# Mutations in a minibinder directed at a Caudoviricetes tail terminator

The target is the tail terminator protein from Caudoviricetes.

Target sequence: MAEIQDDTKIYPILSELSACLCNEVGERSCFCGIIVGNDIPLEYAGLECESQVGYVRLISAYPSVDFPEQDATASCVSLMAYSIAVGIVRVWDNTDEDGGPRAAEDVIELSRLMLADMAVIRRTIQCCFGDKFEDIEYIVGAYTPLSGVQGVAGGEQLVTIQERF

Starting minibinder sequence: SEEKEELIKYLRKLQYNVPKFEIDLAETQAELAALEASGDTSEKASRMIMLLKVSILFYKRKIKKLKKKIEKVKEQIEELN

A model of the two together, with the target as the first chain:
């Protein structure tokens, strides 16, 4: 039976970025780790997540000779750009326990937590990860608060990483 | 009794809210389906797909919790008879 061989290019980089994040938030998170795509794995944390989820999320990967511009032509050995989001999210109910409006103090507390999350994400990317990968070209993108959709609150920051395929 | 009347009012409030969340769930599912069908692969679309998926899980969990609470309140009312 053939063994699965780990990717030796982007997976180690994602693993280190994930370790940077999860060393700070992992113990207080229902899940903290690498995600490929758009599915937040709330089920891995148990039946209910009453805390937060941290993630390093691979959004897309594309050939990019002139980083970070997308190339129309691909080859077997090419430079790649990997679009990644580093995020912290929590279940947030815009309504109270019974479906009515939330108290103002709850909203203010959420704001405090989201700003603390933003600081963690910044440290993850620019302090922890940045110190370990001086030879990797990457672009730090925008931090985007995640709001306006009932049931979730938090934020994520984009990082685009260059690596050879 | 006054206690029973308060529980009945509370029960009706809960029963009013569940169908509203069920409608919101269906609308969120429709929005997600439309976005996935669009083929948009931008980071903005990726983010919205992620948010809608989490919101769907939230709505399902909230509806389930509210339905459990409705059953609990019904039991409390019956215990006062």
């Amino acid at each position: 039976m053939a063994e699965i061989q780990d990717d030796t290019k982007i997976y180690p980089i994602l693993s280190e970025l994930s370790a940077c994040l999860c060393n700070e938030v992992g113990e207080r998170s229902c899940f903290c780790g690498i995600i490929v795509g758009n599915d937040i794995p709330l089920e891995y944390a148990g039946l209910e997540c009453e805390s937060q989820v941290g993630y390093v999320r691979l959004i897309s990967a594309y050939p990019s000779v002139d980083f970070p511009e997308q190339d129309a032509t691909a080859s077997c050995v090419s430079l790649m750009a990997y679009s990644i989001a580093v995020g912290i999210v929590r279940v947030w109910d815009n309504t109270d326990e019974d479906g009515g409006p939330r108290a103002a103090e709850d909203v203010i507390e959420l704001s405090r937590l989201m700003l603390a999350d933003m600081a963690v994400i910044r440290r993850t990317i620019q302090c922890c990860f940045g110190d370990k990968f001086e030879d990797i070209e990457y672009i730090v993108g925008a931090y985007t608060p995640l709001s306006g959709v009932q049931g979730v609150a938090g934020g994520e920051q984009l990082v685009t990483i260059q690596e050879r395929f | 009794s006054e206690e029973k009347e308060e529980l009945i009012k509370y029960l009706r409030k809960l029963q009013y809210n569940v169908p509203k969340f069920e409608i919101d769930l269906a609308e969120t599912q429709a929005e997600l389906a439309a976005l996935e069908a669009s083929g948009d692969t931008s980071e903005k679309a990726s983010r919205m797909i992620m948010l809608l998926k989490v919101s769907i899980l939230f709505y399902k969990r909230k509806i389930k919790k509210l339905k459990k609470k409705i059953e609990k309140v019904k039991e409390q009312i019956e215990e006062l008879n």

All structures and binding outcomes described here are computational predictions, not experimental measurements.

## Ser46 to Ala and Leu57 to Phe

In binder helix 2, Ser46 hydrogen-bonds to target Asn38 and Arg57, while Leu57 grazes target Leu42 and Glu43. Mutating Ser46 to Ala and Leu57 to Phe appears to impair predicted binding, so the starting design remains the parent sequence.

Phe57 rests against Leu42 and Glu43, but Ala46 cannot make the serine's hydrogen bonds, and nearby packing on target Asn38, Tyr55 and Leu158 is lost. The missing hydroxyl is a plausible cause, although neither mutation is tested alone.

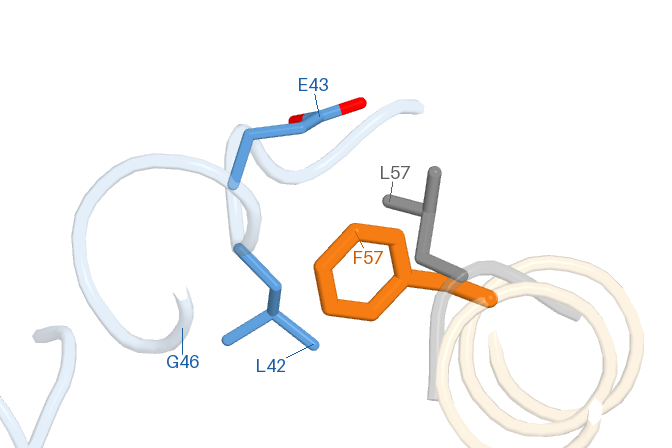
Leu57 to Phe, with the old side chain in gray, the new one in orange, and target Leu42, Glu43 and Gly46 in blue. Only one of the repeated predictions is pictured each time, with dashes for its possible hydrogen bonds; some don't hold up in repeat predictions, and the text doesn't count them.

## Met50 to Ile and Phe58 to Asn

Met50 of binder helix 2 lies against target Asn38, Ile40, Tyr55 and Arg57, and Phe58 covers target Asp93, Gln150 and Gly151. In the predictions, the variant with Ile50 and Asn58 looks like a worse binder than the parent sequence and is dropped.

Ile50 no longer reaches Tyr55, and Asn58 contacts only Gly151, adding a hydrogen bond to its backbone. The shorter, branched isoleucine may fill its site less well, though either mutation could contribute.

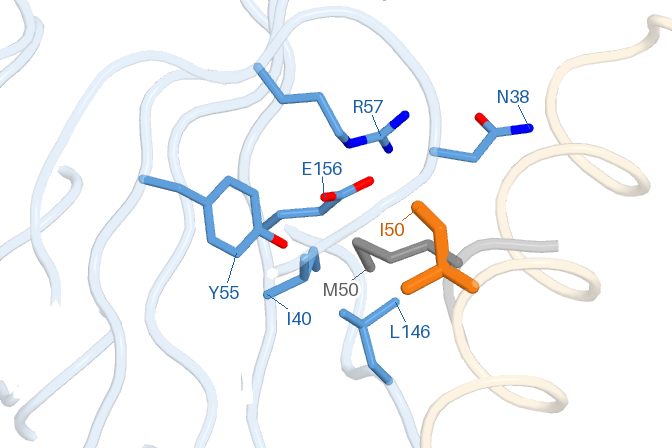
Met50 to Ile, among target Asn38, Ile40, Tyr55 and Arg57.

## Tyr10 to Arg

Tyr10, in binder helix 1, touches and hydrogen-bonds to target Asp98. With arginine here, predicted affinity is similar to that of the parent sequence, which is kept.

Arg10 forms salt bridges with target Glu97 and Asp98. These may simply replace the tyrosine's contribution, since ion pairs exposed to water often add little.

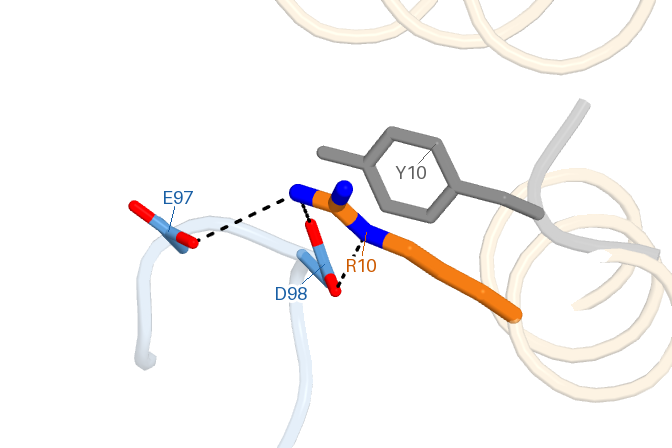
Tyr10 to Arg, beside target Glu97 and Asp98.

## Glu75 to Ala

Glu75, near the end of binder helix 2, has no persistent contact with the target. The change to alanine seems to do nothing for predicted binding and is not adopted. Ala75 likewise stays clear of the target, which probably explains the result.

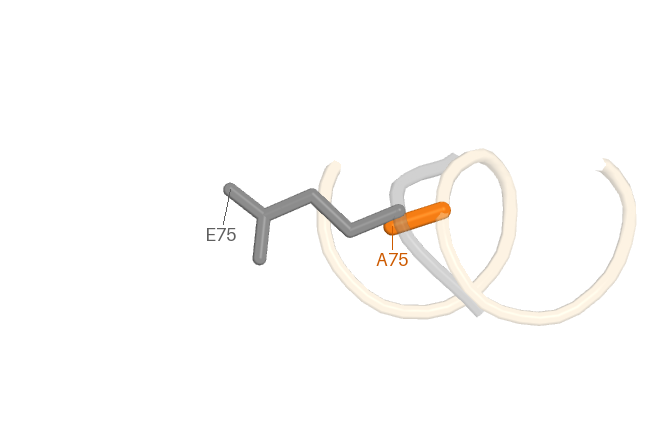
Glu75 to Ala, with no target residue near enough to be drawn.

## Ser46 to Gln and Lys69 to Ala

In binder helix 2, Ser46 hydrogen-bonds to target Asn38 and Arg57, and Lys69 pairs with target Glu97 and Asp98. With Gln46 and Ala69, computed affinity is diminished relative to the parent sequence, and both are discarded.

The binder cannot be placed reliably on the target, so its new contacts are unknown. Crowding by the longer glutamine and loss of the lysine's charge are both possible causes.

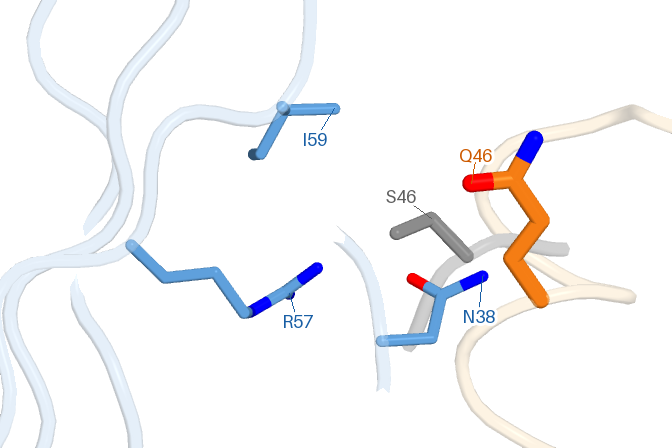
Ser46 to Gln, near target Asn38, Arg57 and Ile59.

## Val54 to Ile

Val54, midway along binder helix 2, sits against target Leu42 and Val152. Mutation to isoleucine appears to improve predicted binding, and this variant becomes the parent sequence.

Ile54 keeps those contacts and also reaches target Ile40. Its extra carbon probably fills the hydrophobic patch more completely, outweighing a lost hydrogen bond from binder Asn17 to the backbone of target Asp98.

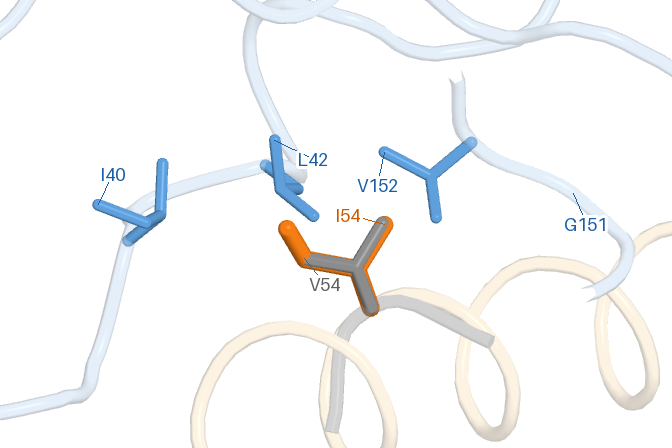
Val54 to Ile, among target Ile40, Leu42, Gly151 and Val152.

## Met50 to Trp and Ser55 to Leu

On binder helix 2, Met50 occupies the site lined by target Asn38, Ile40, Tyr55 and Arg57, and Ser55 hydrogen-bonds to the backbone of target Gln150. As modelled, the variant with Trp50 and Leu55 looks like a far worse binder than the parent sequence and is rejected.

No dependable arrangement of the complex emerges. Tryptophan may be too bulky for the site, and the leucine side chain cannot hydrogen-bond, but their effects cannot be separated.

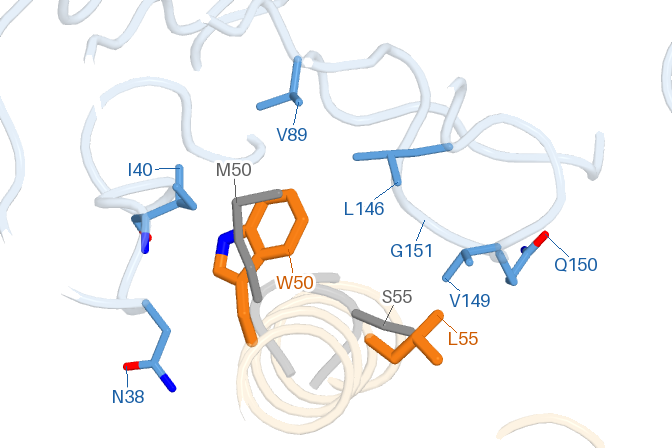
Met50 to Trp and Ser55 to Leu, near target Asn38, Ile40, Leu146, Val149 and Gln150.

## Arg61 to Val and Lys62 to Glu

In helix 2 of the current parent sequence, Arg61 only brushes target Leu47, and Lys62 forms a salt bridge with target Asp93. With Val61 and Glu62, predicted affinity is similar, and the parent sequence stands.

Val61 settles against Leu47, while Glu62 places a negative charge beside Asp93. The packing may offset the repulsion, or both positions may matter little.

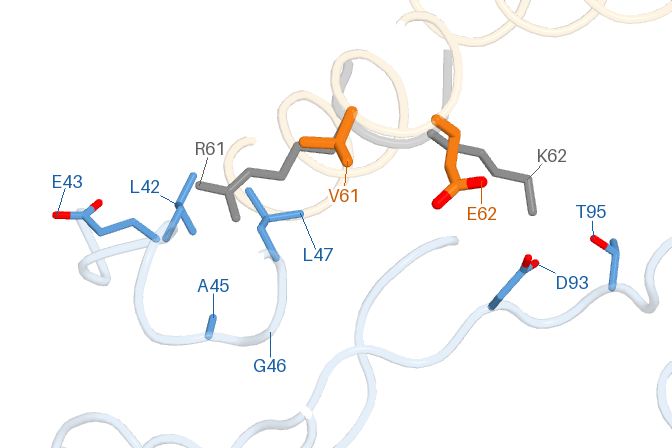
Arg61 to Val and Lys62 to Glu, near target Leu42, Leu47, Asp93 and Thr95.

## Glu43 to Leu

Binder Glu43, early in helix 2, hydrogen-bonds to target Ser83 and touches target Leu158. The change to leucine seems to leave predicted binding unaltered and is not carried forward.

Binder Leu43 contacts target Ile59 and Leu158, and binder Arg47 gains a hydrogen bond to target Thr144. These gains plausibly balance the lost bond to Ser83.

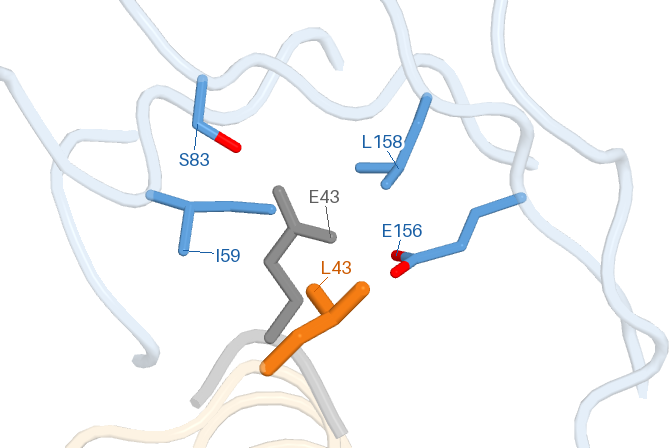
Glu43 to Leu, beside target Ile59, Ser83, Glu156 and Leu158.

## Lys13 to Arg and Tyr59 to Phe

Lys13 of binder helix 1 forms a salt bridge with target Asp98, and Tyr59 of helix 2 leans on target Gln150. With Arg13 and Phe59, computed affinity is retained from the parent sequence, which stays in place.

Both interactions persist, and binder Arg61 gains packing against target Leu47. Preserving the positive charge and the aromatic ring probably leaves the interface much as it was.

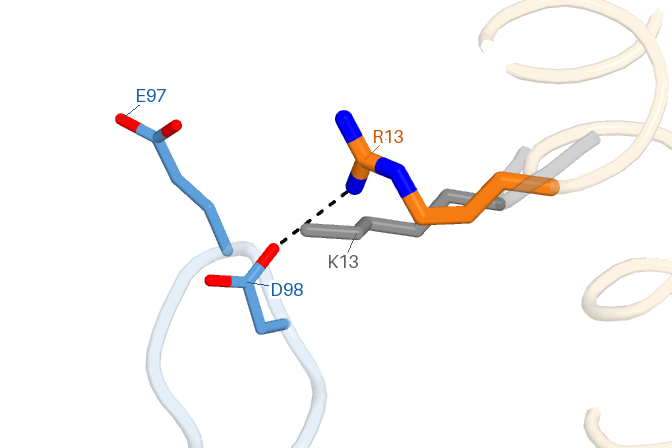
Lys13 to Arg, beside target Glu97 and Asp98.

## Lys13 to Arg and Lys65 to Arg

Binder Lys13 pairs with target Asp98, whereas Lys65, in helix 2, has no lasting target contact. Mutating both to arginine appears to have no effect on predicted binding, and neither is kept.

Arg13 maintains its salt bridge, and Arg65 forms a new one with target Glu48. An ion pair at the rim may gain little over leaving both charges in water.

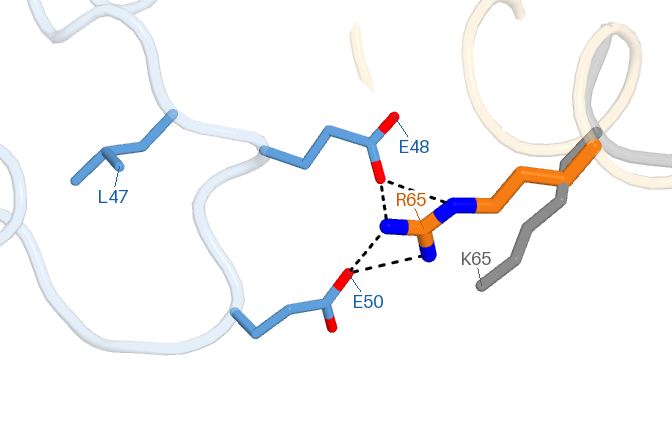
Lys65 to Arg, near target Leu47, Glu48 and Glu50.

## Lys53 to Asn

Lys53, in binder helix 2, lies along target Asp39 and forms a salt bridge with it. In the predictions, the Asn53 variant looks like a far worse binder than the parent sequence and is discarded.

The short, neutral asparagine makes no stable target contact. Elsewhere, binder Tyr10 and Leu14 replace Lys13 at target Asp98. Because this is a single mutation, it suggests that the pairing with Asp39, beside the hydrophobic patch, is an important anchor.

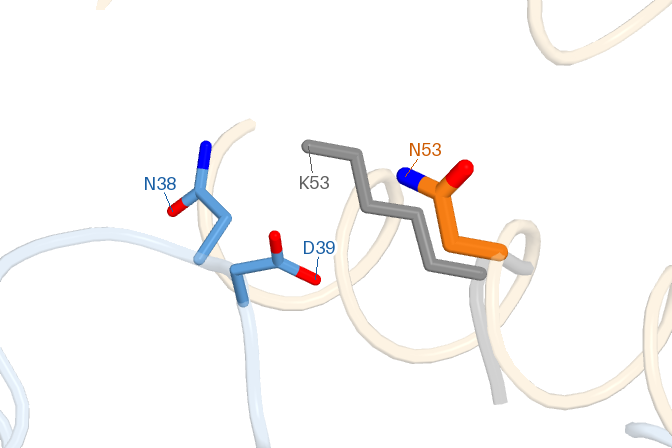
Lys53 to Asn, near target Asn38 and Asp39.

## Phe58 to Ser

Phe58 of binder helix 2 spans target Val91, Asp93, Gln150 and Gly151. With serine here, predicted affinity is similar to that of the parent sequence, which keeps its phenylalanine.

Ser58 contacts only Gln150, forming a hydrogen bond, and binder Leu51 loses target Val152. The new bond, or new contacts from binder Tyr10 and Leu14 to target Asp98, may compensate. The ring seems dispensable, which hints that Ile50 underlies the earlier decline, although asparagine need not behave like serine.

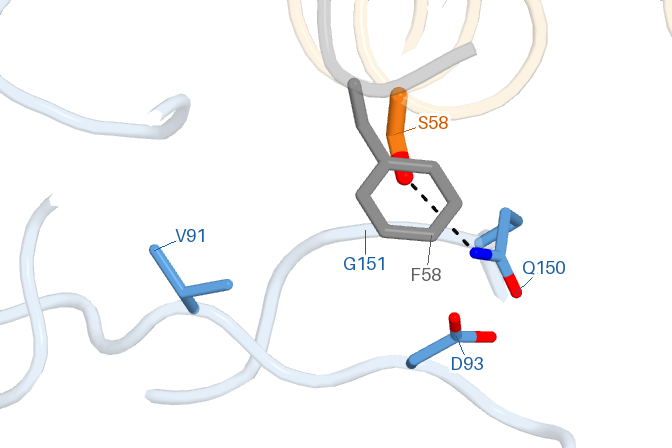
Phe58 to Ser, among target Val91, Asp93, Gln150 and Gly151.

## Arg61 to Tyr

Arg61, in binder helix 2, makes only glancing contact with target Leu47. The change to tyrosine seems to do nothing for predicted binding and is set aside. Tyr61 lies against Leu47, as valine does, so covering this loop residue probably offers little.

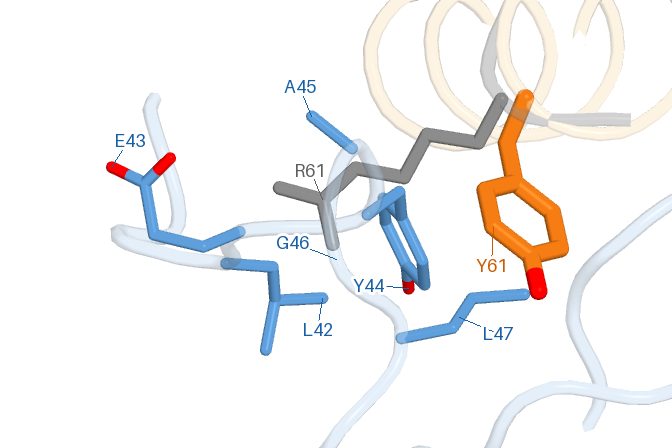
Arg61 to Tyr, beside the target segment from Leu42 to Leu47.

## Pro19 to Ala and Tyr59 to Phe

Pro19, in binder helix 1, has no sustained target contact, and Tyr59, in helix 2, rests on target Gln150. With Ala19 and Phe59, computed affinity is improved over the parent sequence, and both mutations are carried forward.

Phe59 still touches Gln150 and Ala19 remains outside the interface, while binder Tyr10 and Leu14 gain contacts with target Asp98. Proline disrupts helical hydrogen bonding, so alanine may steady helix 1 against this loop. The neutral result for Phe59 alongside Arg13 favors this reading, but Ala19 is never tested alone.

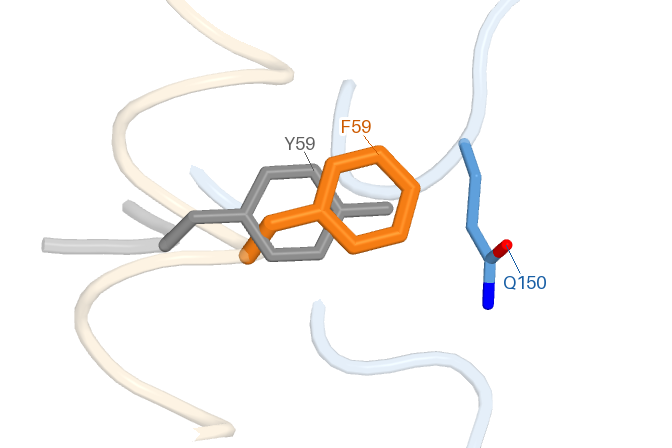
Tyr59 to Phe, beside target Gln150.

## Ser46 to Met and Arg47 to Leu

In binder helix 2, Ser46 hydrogen-bonds to target Asn38 and Arg57, while Arg47 lies across target Thr144 and Leu146 and pairs with Glu156. Introducing Met46 and Leu47 appears to impair predicted binding severely, and the parent sequence is kept.

Met46 scarcely meets Asn38, and Leu47 retains only Leu146. Binder Ile49 and Met50 also lose packing. Nonpolar side chains probably leave this polar part of the target without partners, though the share of each mutation is unknown.

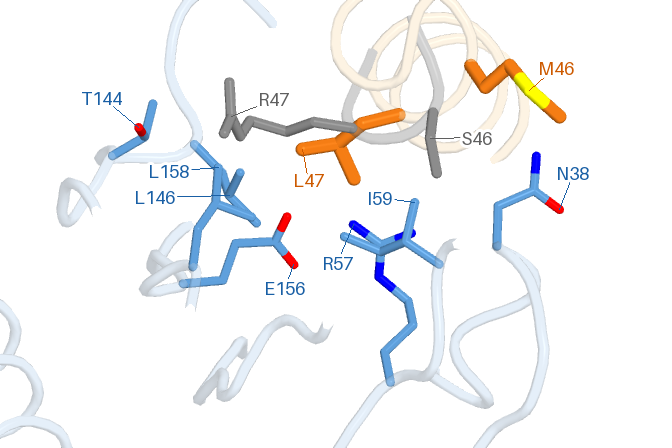
Ser46 to Met and Arg47 to Leu, near target Asn38, Arg57, Thr144, Leu146 and Glu156.

## The design with Pro19 to Ala, Val54 to Ile and Tyr59 to Phe

The best design carries these three mutations. It is predicted to bind far better than the starting design, and its interface is modelled with confidence.

Final minibinder sequence: SEEKEELIKYLRKLQYNVAKFEIDLAETQAELAALEASGDTSEKASRMIMLLKISILFFKRKIKKLKKKIEKVKEQIEELN

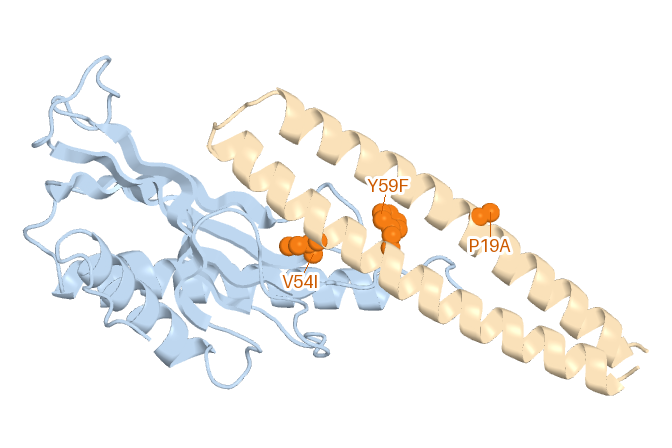
The final complex, with the target in pale blue, the binder in pale orange, and the mutated side chains Ala19, Ile54 and Phe59 as orange spheres.

The predictions favor a binder whose helix 2 presents closely fitted hydrophobic side chains beside specific polar ones. Isoleucine is preferred to valine at position 54, where in the final complex it meets target Leu42, Val89, Val91 and Val152. Position 53 calls for a long, positive side chain to reach target Asp39. Evidence from paired mutations also favors a small hydrogen-bonding residue at 46 for target Asn38 and Arg57, arginine at 47 for target Glu156, flexible methionine at 50 and serine at 55. Helix 1 lies against the target loop around Asp98 and may do so better without proline.

Binder positions 10, 13, 43, 58, 61, 62, 65 and 75 tolerate the mutations tried, and extra salt bridges at the rim bring no predicted gain. The predictions argue against losing the charge and reach of Lys53 and, less certainly, against replacing the polar pair at 46 and 47 or placing branched or bulky residues at 50.